Changing a minibinder against a Georgenia STAS domain

The target is a STAS domain-containing protein from Georgenia.

Target sequence: MARAQEAGWVSVLASETATRLVLTGELDEAVIHDLRAAVDAAARRALPTEIDARNVTFMDSSSVAALTRLAARLSTRPRLIEPPELLRFLLDVTKLDEAMDVVEQDPGFVGEPLHRKPDVTPA

Starting minibinder: SPDDILEELADILIEIIERMLERFSERFAGSPAYERLRKEVNSRIDEIRSSPPSEDTVDDLLSLFNALVRAPMKALRQ

The predicted pose of the binder on its target:
């Protein structure tokens, strides 16, 4: 794409006790399928789930909806790690902040990539 | 009915968009870029409310939501 530094990508890290979604860039129609797959994977693991969105620069309505559905499927509130101002604003106006906890300082995560697939743009 | 579902979705989206404007007014009142955005959004909501809700209504509101997400970042940077 012409603006690679703004391109979105999604990855999933897994440990025996937790799942972390790592979201970067512009989350829109170009990556919505990857985001939905990551959400589904995290929900199926049914473990404490963290969302690292510190490098997100844009989220469209579909991406917000995917995170909303993740929160509804998990038994504990997902933890949003060091969210940028954009995501804090989106949580507030959509009331998604009632379904997530904000963590201001990353406690760290030790885990392995959950999914690796040789697609057009592998992470 | 299907029309009731569309009306509920439209109401929810308008509520979210209006809340976005409230937050912007708290933080960016006096910015020329914000004032232009506010006027555009209010005018667009008035246009959308002038007709019964349809699938086009929901699509228009989703597009407006996406535009607001992108535009506020620019206003914040000045």
């Amino acid at each position: 794409m012409a603006r690679a530094q703004e391109a979105g990508w999604v990855s999933v890290l897994a440990s025996e006790t937790a799942t972390r979604l790592v979201l970067t860039g512009e989350l829109d129609e170009a990556v919505i399928h990857d985001l939905r797959a990551a959400v589904d994977a995290a929900a199926r693991r049914a473990l404490p789930t963290e969302i690292d969105a510190r490098n997100v620069t844009f989220m469209d309505s579909s991406s917000v909806a995917a995170l909303t559905r993740l929160a509804a499927r998990l038994s504990t509130r997902p933890r949003l790690i060091e969210p940028p101002e954009l995501l804090r604003f989106l949580l507030d106006v959509t009331k998604l902040d009632e379904a997530m906890d904000v963590v201001e300082q990353d406690p760290g995560f030790v885990g392995e990539p959950l999914h690796r697939k040789p697609d057009v743009t592998p992470a | 009915s299907p029309d009731d579902i569309l009306e509920e979705l439209a109401d929810i989206l308008i509520e979210i968009i209006e809340r976005m404007l409230e937050r912007f007014s708290e933080r960016f009142a006096g910015s020329p870029a914000y004032e232009r955005l506010r006027k555009e959004v209010n005018s667009r909501i008035d246009e959308i409310r002038s007709s019964p809700p349809s699938e086009d209504t929901v699509d228009d509101l989703l597009s407006l939501f996406n535009a607001l997400v992108r535009a506020p970042m620019k206003a914040l940077r000045q």

All structures and binding effects described here are computed, and none has been measured.

1. What does I16F/F24Y/V69S do to the starting binder? Prediction: The modelled interaction gets much weaker, and the starting design remains the parent. In the parent, I16 and F24 of helix 1 rest on the target's V93/T94 and F89 respectively, while V69 of helix 3 meets its F58 and L90. Extra bulk at 16 and new hydroxyls at 24 and 69 may suit this largely nonpolar surface poorly, but the variant has no reliable pose to confirm it.

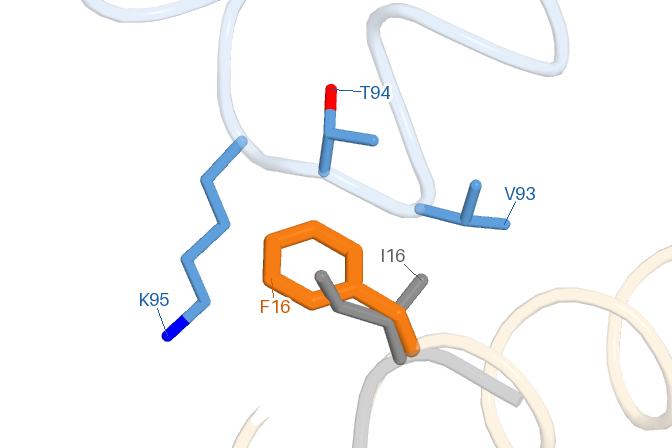
I16F overlaid on the parent's pose near target V93, T94 and K95, with the old side chain gray, the new one orange and target residues blue. Each close-up shows one of several predicted models, with close polar atoms joined by dashes; only those that persist from model to model count as bonds in the text.

2. How does the binder fare with I16L/R19K/N66D? Prediction: These changes are computed to be strongly unfavorable, and no placement is convincing. The parent's R19 hydrogen-bonds to the backbone of target V93, a bond lysine may not reproduce. Its N66, in helix 3, bonds to the backbone of target S61 and lies against D60, where an aspartate could meet repulsion.

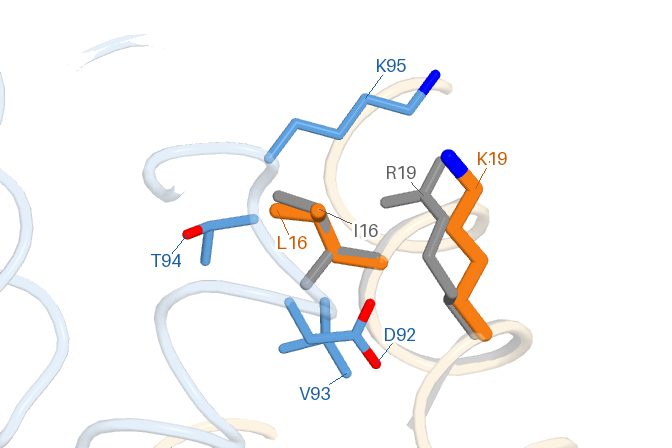
R19K and I16L overlaid on the parent's pose, with target D92, V93, T94 and K95.

3. What follows from I12L/L62Q/L76M? Prediction: The variant is expected to be a stronger binder, and it becomes the parent. In helix 3, L62 only grazes the target's S61, whereas Q62 settles against it, and the binder's F65 gains contact with target D60. A polar amide plausibly suits this polar edge better than leucine. Positions 12 and 76 make no lasting target contact before or after, though their changes may still contribute.

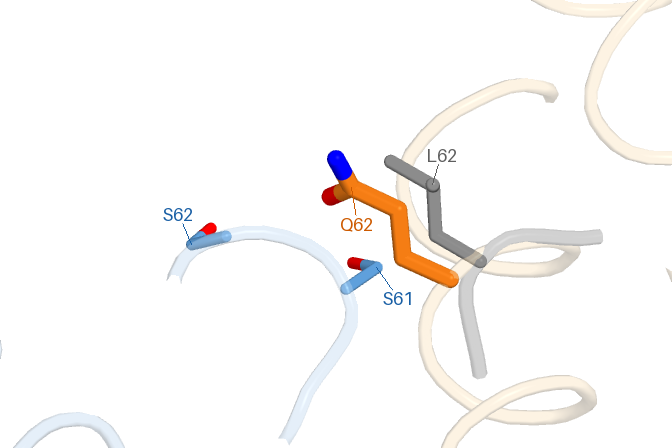
L62Q beside target S61 and S62.

4. Starting from this parent, what is the effect of I16L/R19K/M73Q? Prediction: The set is predicted to destabilize the complex severely and is dropped. No dependable pose emerges. The binder's M73 has no consistent contact in this parent, while I16 and R19 both hold target V93. The I16L/R19K pair also appears in round 2, which casts suspicion on it without isolating it.

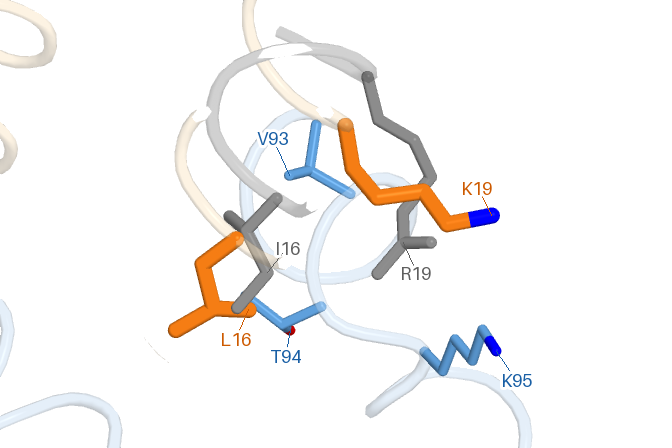
R19K and I16L next to target V93, T94 and K95.

5. What happens with I16T/R27H/R70K? Prediction: A much weaker binder is expected, so the parent stays. T16 still touches the target's V93 and T94, but two salt bridges vanish. H27, in helix 1, loses the link arginine makes to target E85. K70, in helix 3, stays against target F58 but no longer pairs with E26. Positive charge alone seems insufficient there, perhaps because arginine's reach and broad guanidinium group matter.

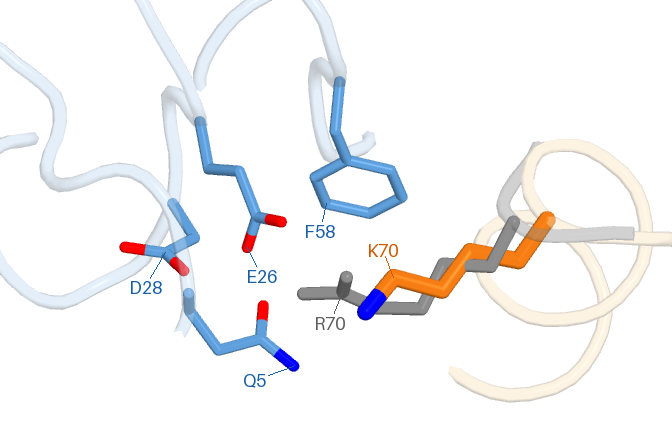
R70K among target Q5, E26, D28 and F58.

6. How does F24M/F65N/N66V affect the complex? Prediction: It is computed to be highly unfavorable and is not kept. The binder takes up a different pose. Position 24 leaves target F89 for W9. Positions 65 and 66 abandon the target's D60/S61 region: N65 bonds to the backbone of V12 and A14, and both N65 and V66 touch L13, with V66 also reaching E112. These new contacts apparently cannot make up for the original site.

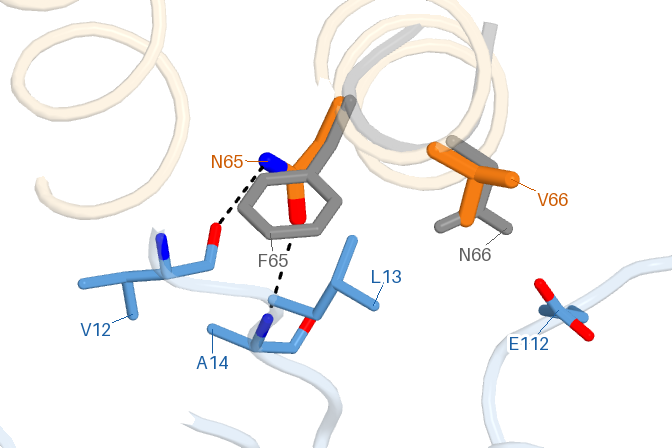
F65N and N66V with target V12, L13, A14 and E112, the parent overlaid on the variant's pose.

7. What comes of I16T/R23A/R27Y in helix 1? Prediction: The modelled interaction gets far weaker, with the binder's position left uncertain. In the parent, R23 leans on the target's F89 and pairs with D92, and R27 pairs with E85. Neither alanine nor tyrosine can form a salt bridge, so the helix probably loses its hold on both acids.

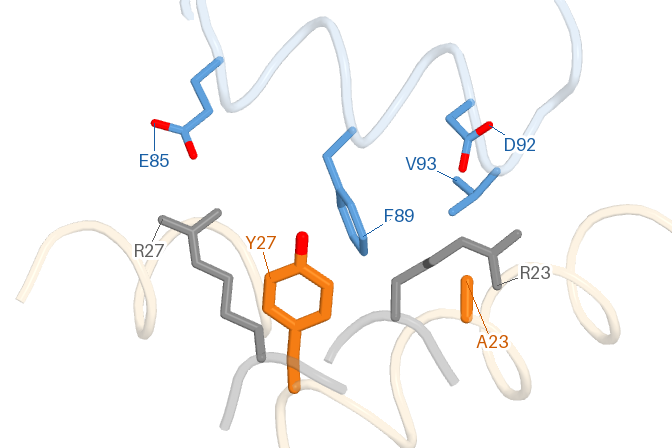
R23A and R27Y near target E85, F89, D92 and V93.

8. How does R19W/F65K/N66L compare with the parent? Prediction: It is expected to be a far weaker binder, and it finds no credible pose. The parent's F65 spans the target's D60, S61 and L90, so lysine would bring a charge near a nonpolar leucine. L66 cannot make asparagine's side-chain hydrogen bond, and W19 is a rigid substitute for the arginine that reaches the backbone of target V93.

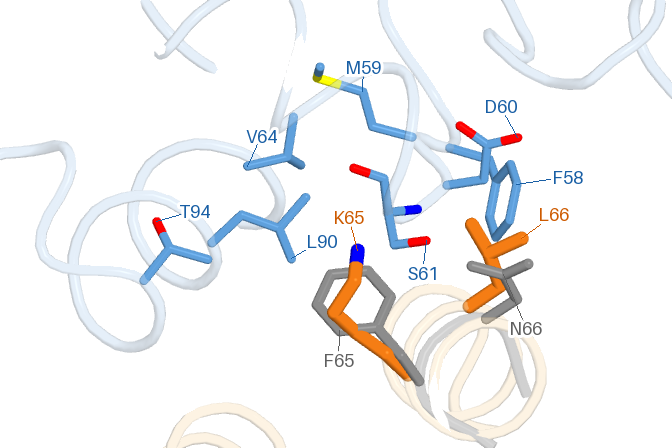
F65K and N66L overlaid on the parent's pose, with target F58, D60, S61 and L90.

9. What is the result of R19K/R27F/R70E? Prediction: The changes are predicted to destabilize the complex greatly, and the pose is unresolved. Three of the binder's interface arginines go at once. F27 has no charge to offer target E85, and E70 would confront target E26 with a like charge in place of a salt bridge. Either could add to any cost of K19.

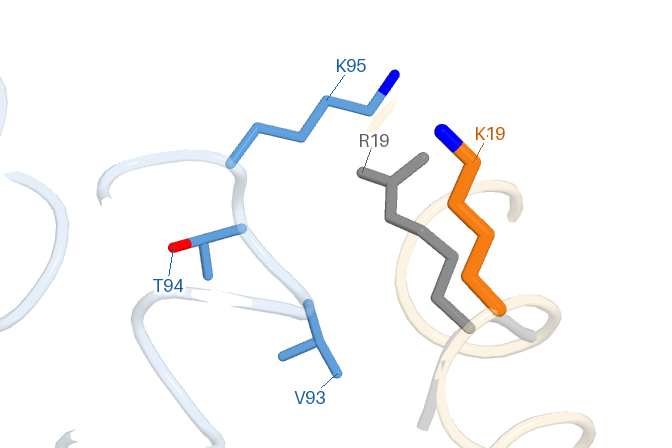
R19K overlaid on the parent's pose, with target V93, T94 and K95.

10. Where does F24L/F65L/R70E leave the design? Prediction: Its modelled interaction is much weaker, and the parent is retained. The leucines remain hydrophobic but offer less surface than the rings that meet target F89 and L90. The charge reversal facing target E26 also recurs. Without a trustworthy pose, the effects of size and charge cannot be separated.

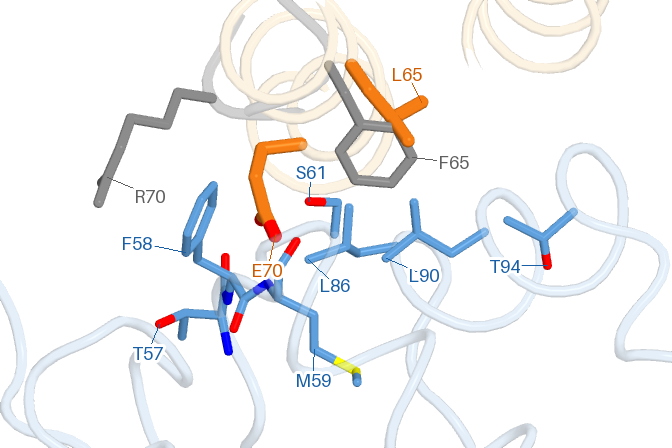
F65L and R70E overlaid on the parent's pose, with target T57, F58, S61 and L90.

11. What does R23I/F65W/N66W bring? Prediction: The combination is computed to be very unfavorable and yields no settled pose. I23 cannot form the salt bridge with target D92. Two adjacent tryptophans may also crowd the target's D60 and S61, where the parent fits a smaller ring and a compact hydrogen-bonding amide.

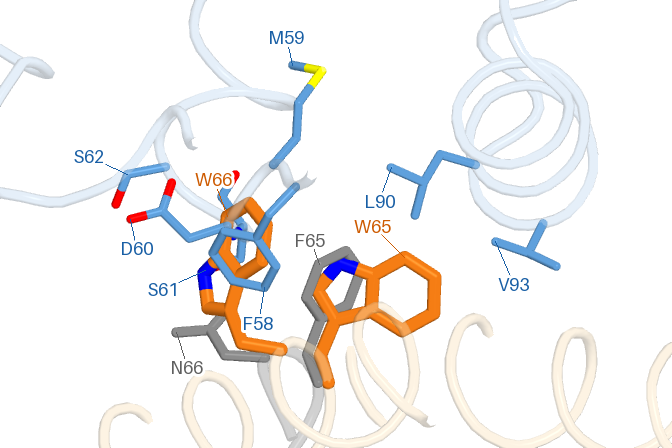
F65W and N66W overlaid on the parent's pose, with target F58, D60, S61 and L90.

12. How does the binder respond to R19G/R27E/N66V? Prediction: A large destabilization of the complex is predicted, with no clear placement. Glycine removes the side chain that grips target V93 and may loosen helix 1. E27 would face the like-charged target E85, and V66 has no polar group for the backbone of target S61. All three are plausible costs.

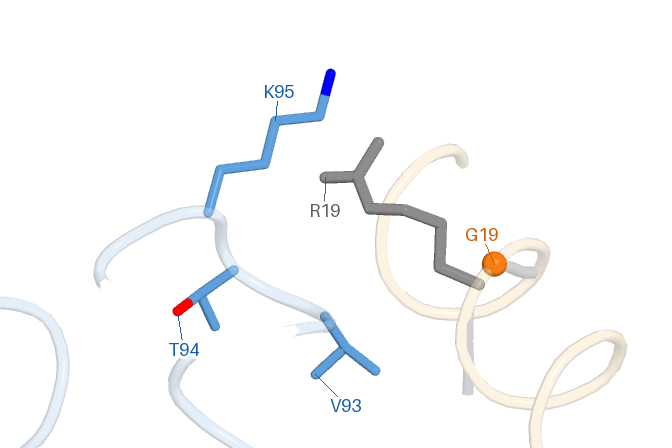
R19G overlaid on the parent's pose, with target V93, T94 and K95.

13. What about R19N/F24Y/F65N? Prediction: This variant is expected to be a much weaker binder and is set aside. Its pose is uncertain, so the explanation rests on the parent's contacts. N19 may be too short to reach the backbone of target V93, N65 gives up the ring against target L90, and Y24 adds a hydroxyl near target F89.

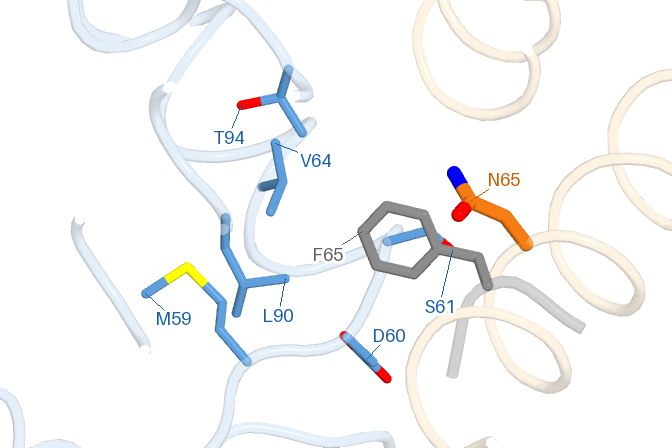
F65N near target D60, S61, V64 and L90.

14. What effect does I16L/F24H/N66Y have? Prediction: The modelled interaction gets sharply weaker, and no pose can be relied on. L16 shifts the branching of the side chain on target V93 and T94, and H24 presents a more polar ring to target F89. Y66 is much larger than asparagine and probably cannot recreate its bond to the backbone of target S61.

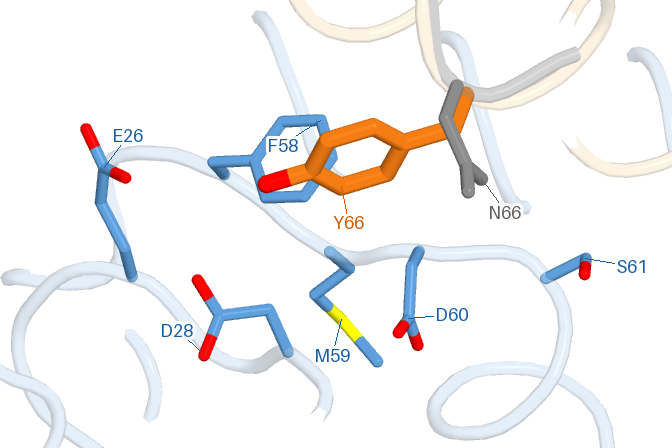
N66Y overlaid on the parent's pose, with target F58, M59, D60 and S61.

15. How does M20Y/Q62N/F65N turn out? Prediction: It is computed to be strongly unfavorable, leaving the round 3 design as parent. The variant lacks a convincing pose. The parent's flexible M20 lies against target F89 and V93, where a stiff tyrosine may fit badly. N62 shortens the side chain touching target S61, and N65 again removes the aromatic ring beside it.

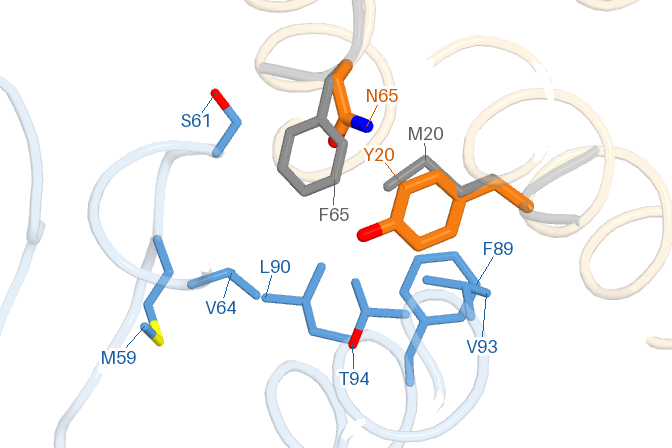
M20Y and F65N overlaid on the parent's pose, with target S61, F89, L90 and V93.

16. What does I48L/P72L/M73Q do? Prediction: The set is predicted to stabilize the complex, and it gives the new parent. None of these positions has a persistent target contact beforehand. Now L72 sits against the target's L86 and F89, while Q73 hydrogen-bonds to its E26 and the backbone of T57 and rests on F58. The binder's M76 also comes to touch target E85 and L86. L48, in helix 2, still makes no steady contact. Replacing proline may regularize helix 3 while adding nonpolar surface, and glutamine supplies polar bonds that methionine cannot. No change can be credited alone, and round 4 shows that Q73 does not help in every combination.

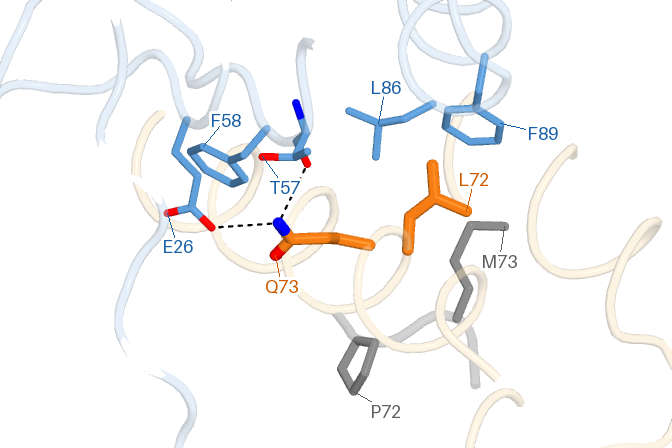
M73Q and P72L with target E26, T57, F58, L86 and F89, the earlier binder overlaid on the new pose.

17. On this parent, what follows from I16L/R19K/R23F? Prediction: The variant is expected to be a far weaker binder and is discarded. L16 keeps the contacts with target V93 and T94. K19 still touches V93 but loses the hydrogen bond to its backbone, while remaining near the like-charged target K95. F23 stays on target F89 without the salt bridge to D92, and the binder's F65 loses contact with target D60. Packing alone seems a poor substitute for the two polar links.

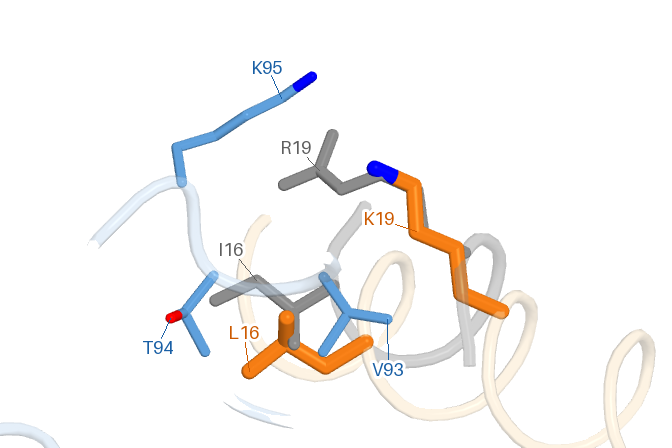
R19K and I16L beside target V93, T94 and K95.

18. What happens with F65Q/R70N/M76K in helix 3? Prediction: The modelled interaction gets much weaker, and the binder has no well-defined placement. In this parent, R70 pairs with both E26 and D28 of the target, which a short, neutral asparagine cannot do. Q65 removes the ring on target D60 and S61. K76 might complement target E85, but it would also bring charge next to the nonpolar L86.

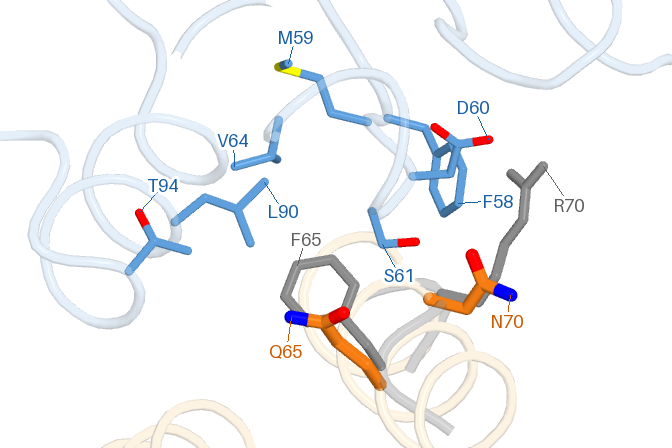
F65Q and R70N overlaid on the parent's pose, with target F58, M59, D60 and S61.

19. How does R23H/F24W/R70L fare? Prediction: It is computed to be unfavorable, though less severely than round 18, and the parent stays. W24 makes full contact with target F89, which F24 only brushes in this parent. H23 and L70 remain against target F89 and F58 respectively, but the salt bridges to D92, E26 and D28 are gone. The extra aromatic contact apparently does not repay that loss.

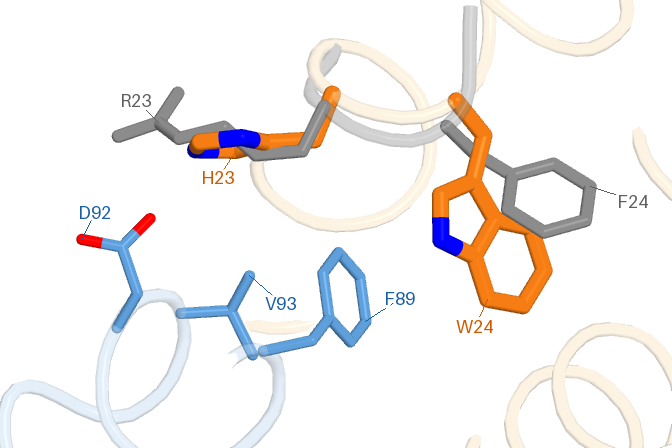
R23H and F24W near target F89, D92 and V93.

The best design is the one from round 16, carrying I12L/I48L/L62Q/P72L/M73Q/L76M. It is expected to be a much stronger binder than the starting design, and its interface is modelled with confidence.

Final sequence: SPDDILEELADLLIEIIERMLERFSERFAGSPAYERLRKEVNSRIDELRSSPPSEDTVDDLQSLFNALVRALQKAMRQ

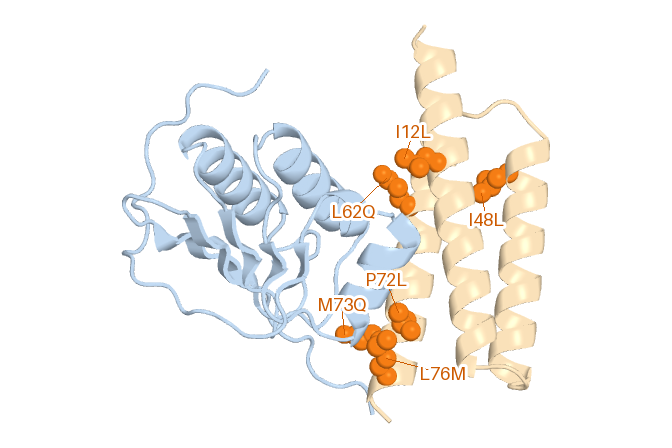
The whole final complex, with the target pale blue, the binder pale orange and side chains that differ from the start as orange spheres.

What does this target want from a binder? Every round makes several changes together, so the preferences of single positions are inferred. The predictions favor a nonpolar center formed by helices 1 and 3. The binder's I16 and M20 cover the target's V93, T94 and F89, while V69, L72 and M76 cover its F58, L86, F89 and L90. An aromatic F65 lies against target D60 and S61.

Around that center, the predictions favor arginines at binder position 19 for the backbone of target V93, at 23 for D92, at 27 for E85 and at 70 for E26 and D28. The final design's R77 also pairs with target E6. Amides suit the polar edge: Q62 and N66 at target S61, and Q73 at target E26 and the T57 backbone.

The predictions argue against acids facing the target's acids, against replacing F65, and against bulky or nonpolar substitutes for N66. Even conservative-looking changes such as I16L, R19K and R70K appear only in variants predicted to be weaker. The computed gains come from keeping the existing polar links while adding contacts at helix 3 positions that had made little or none.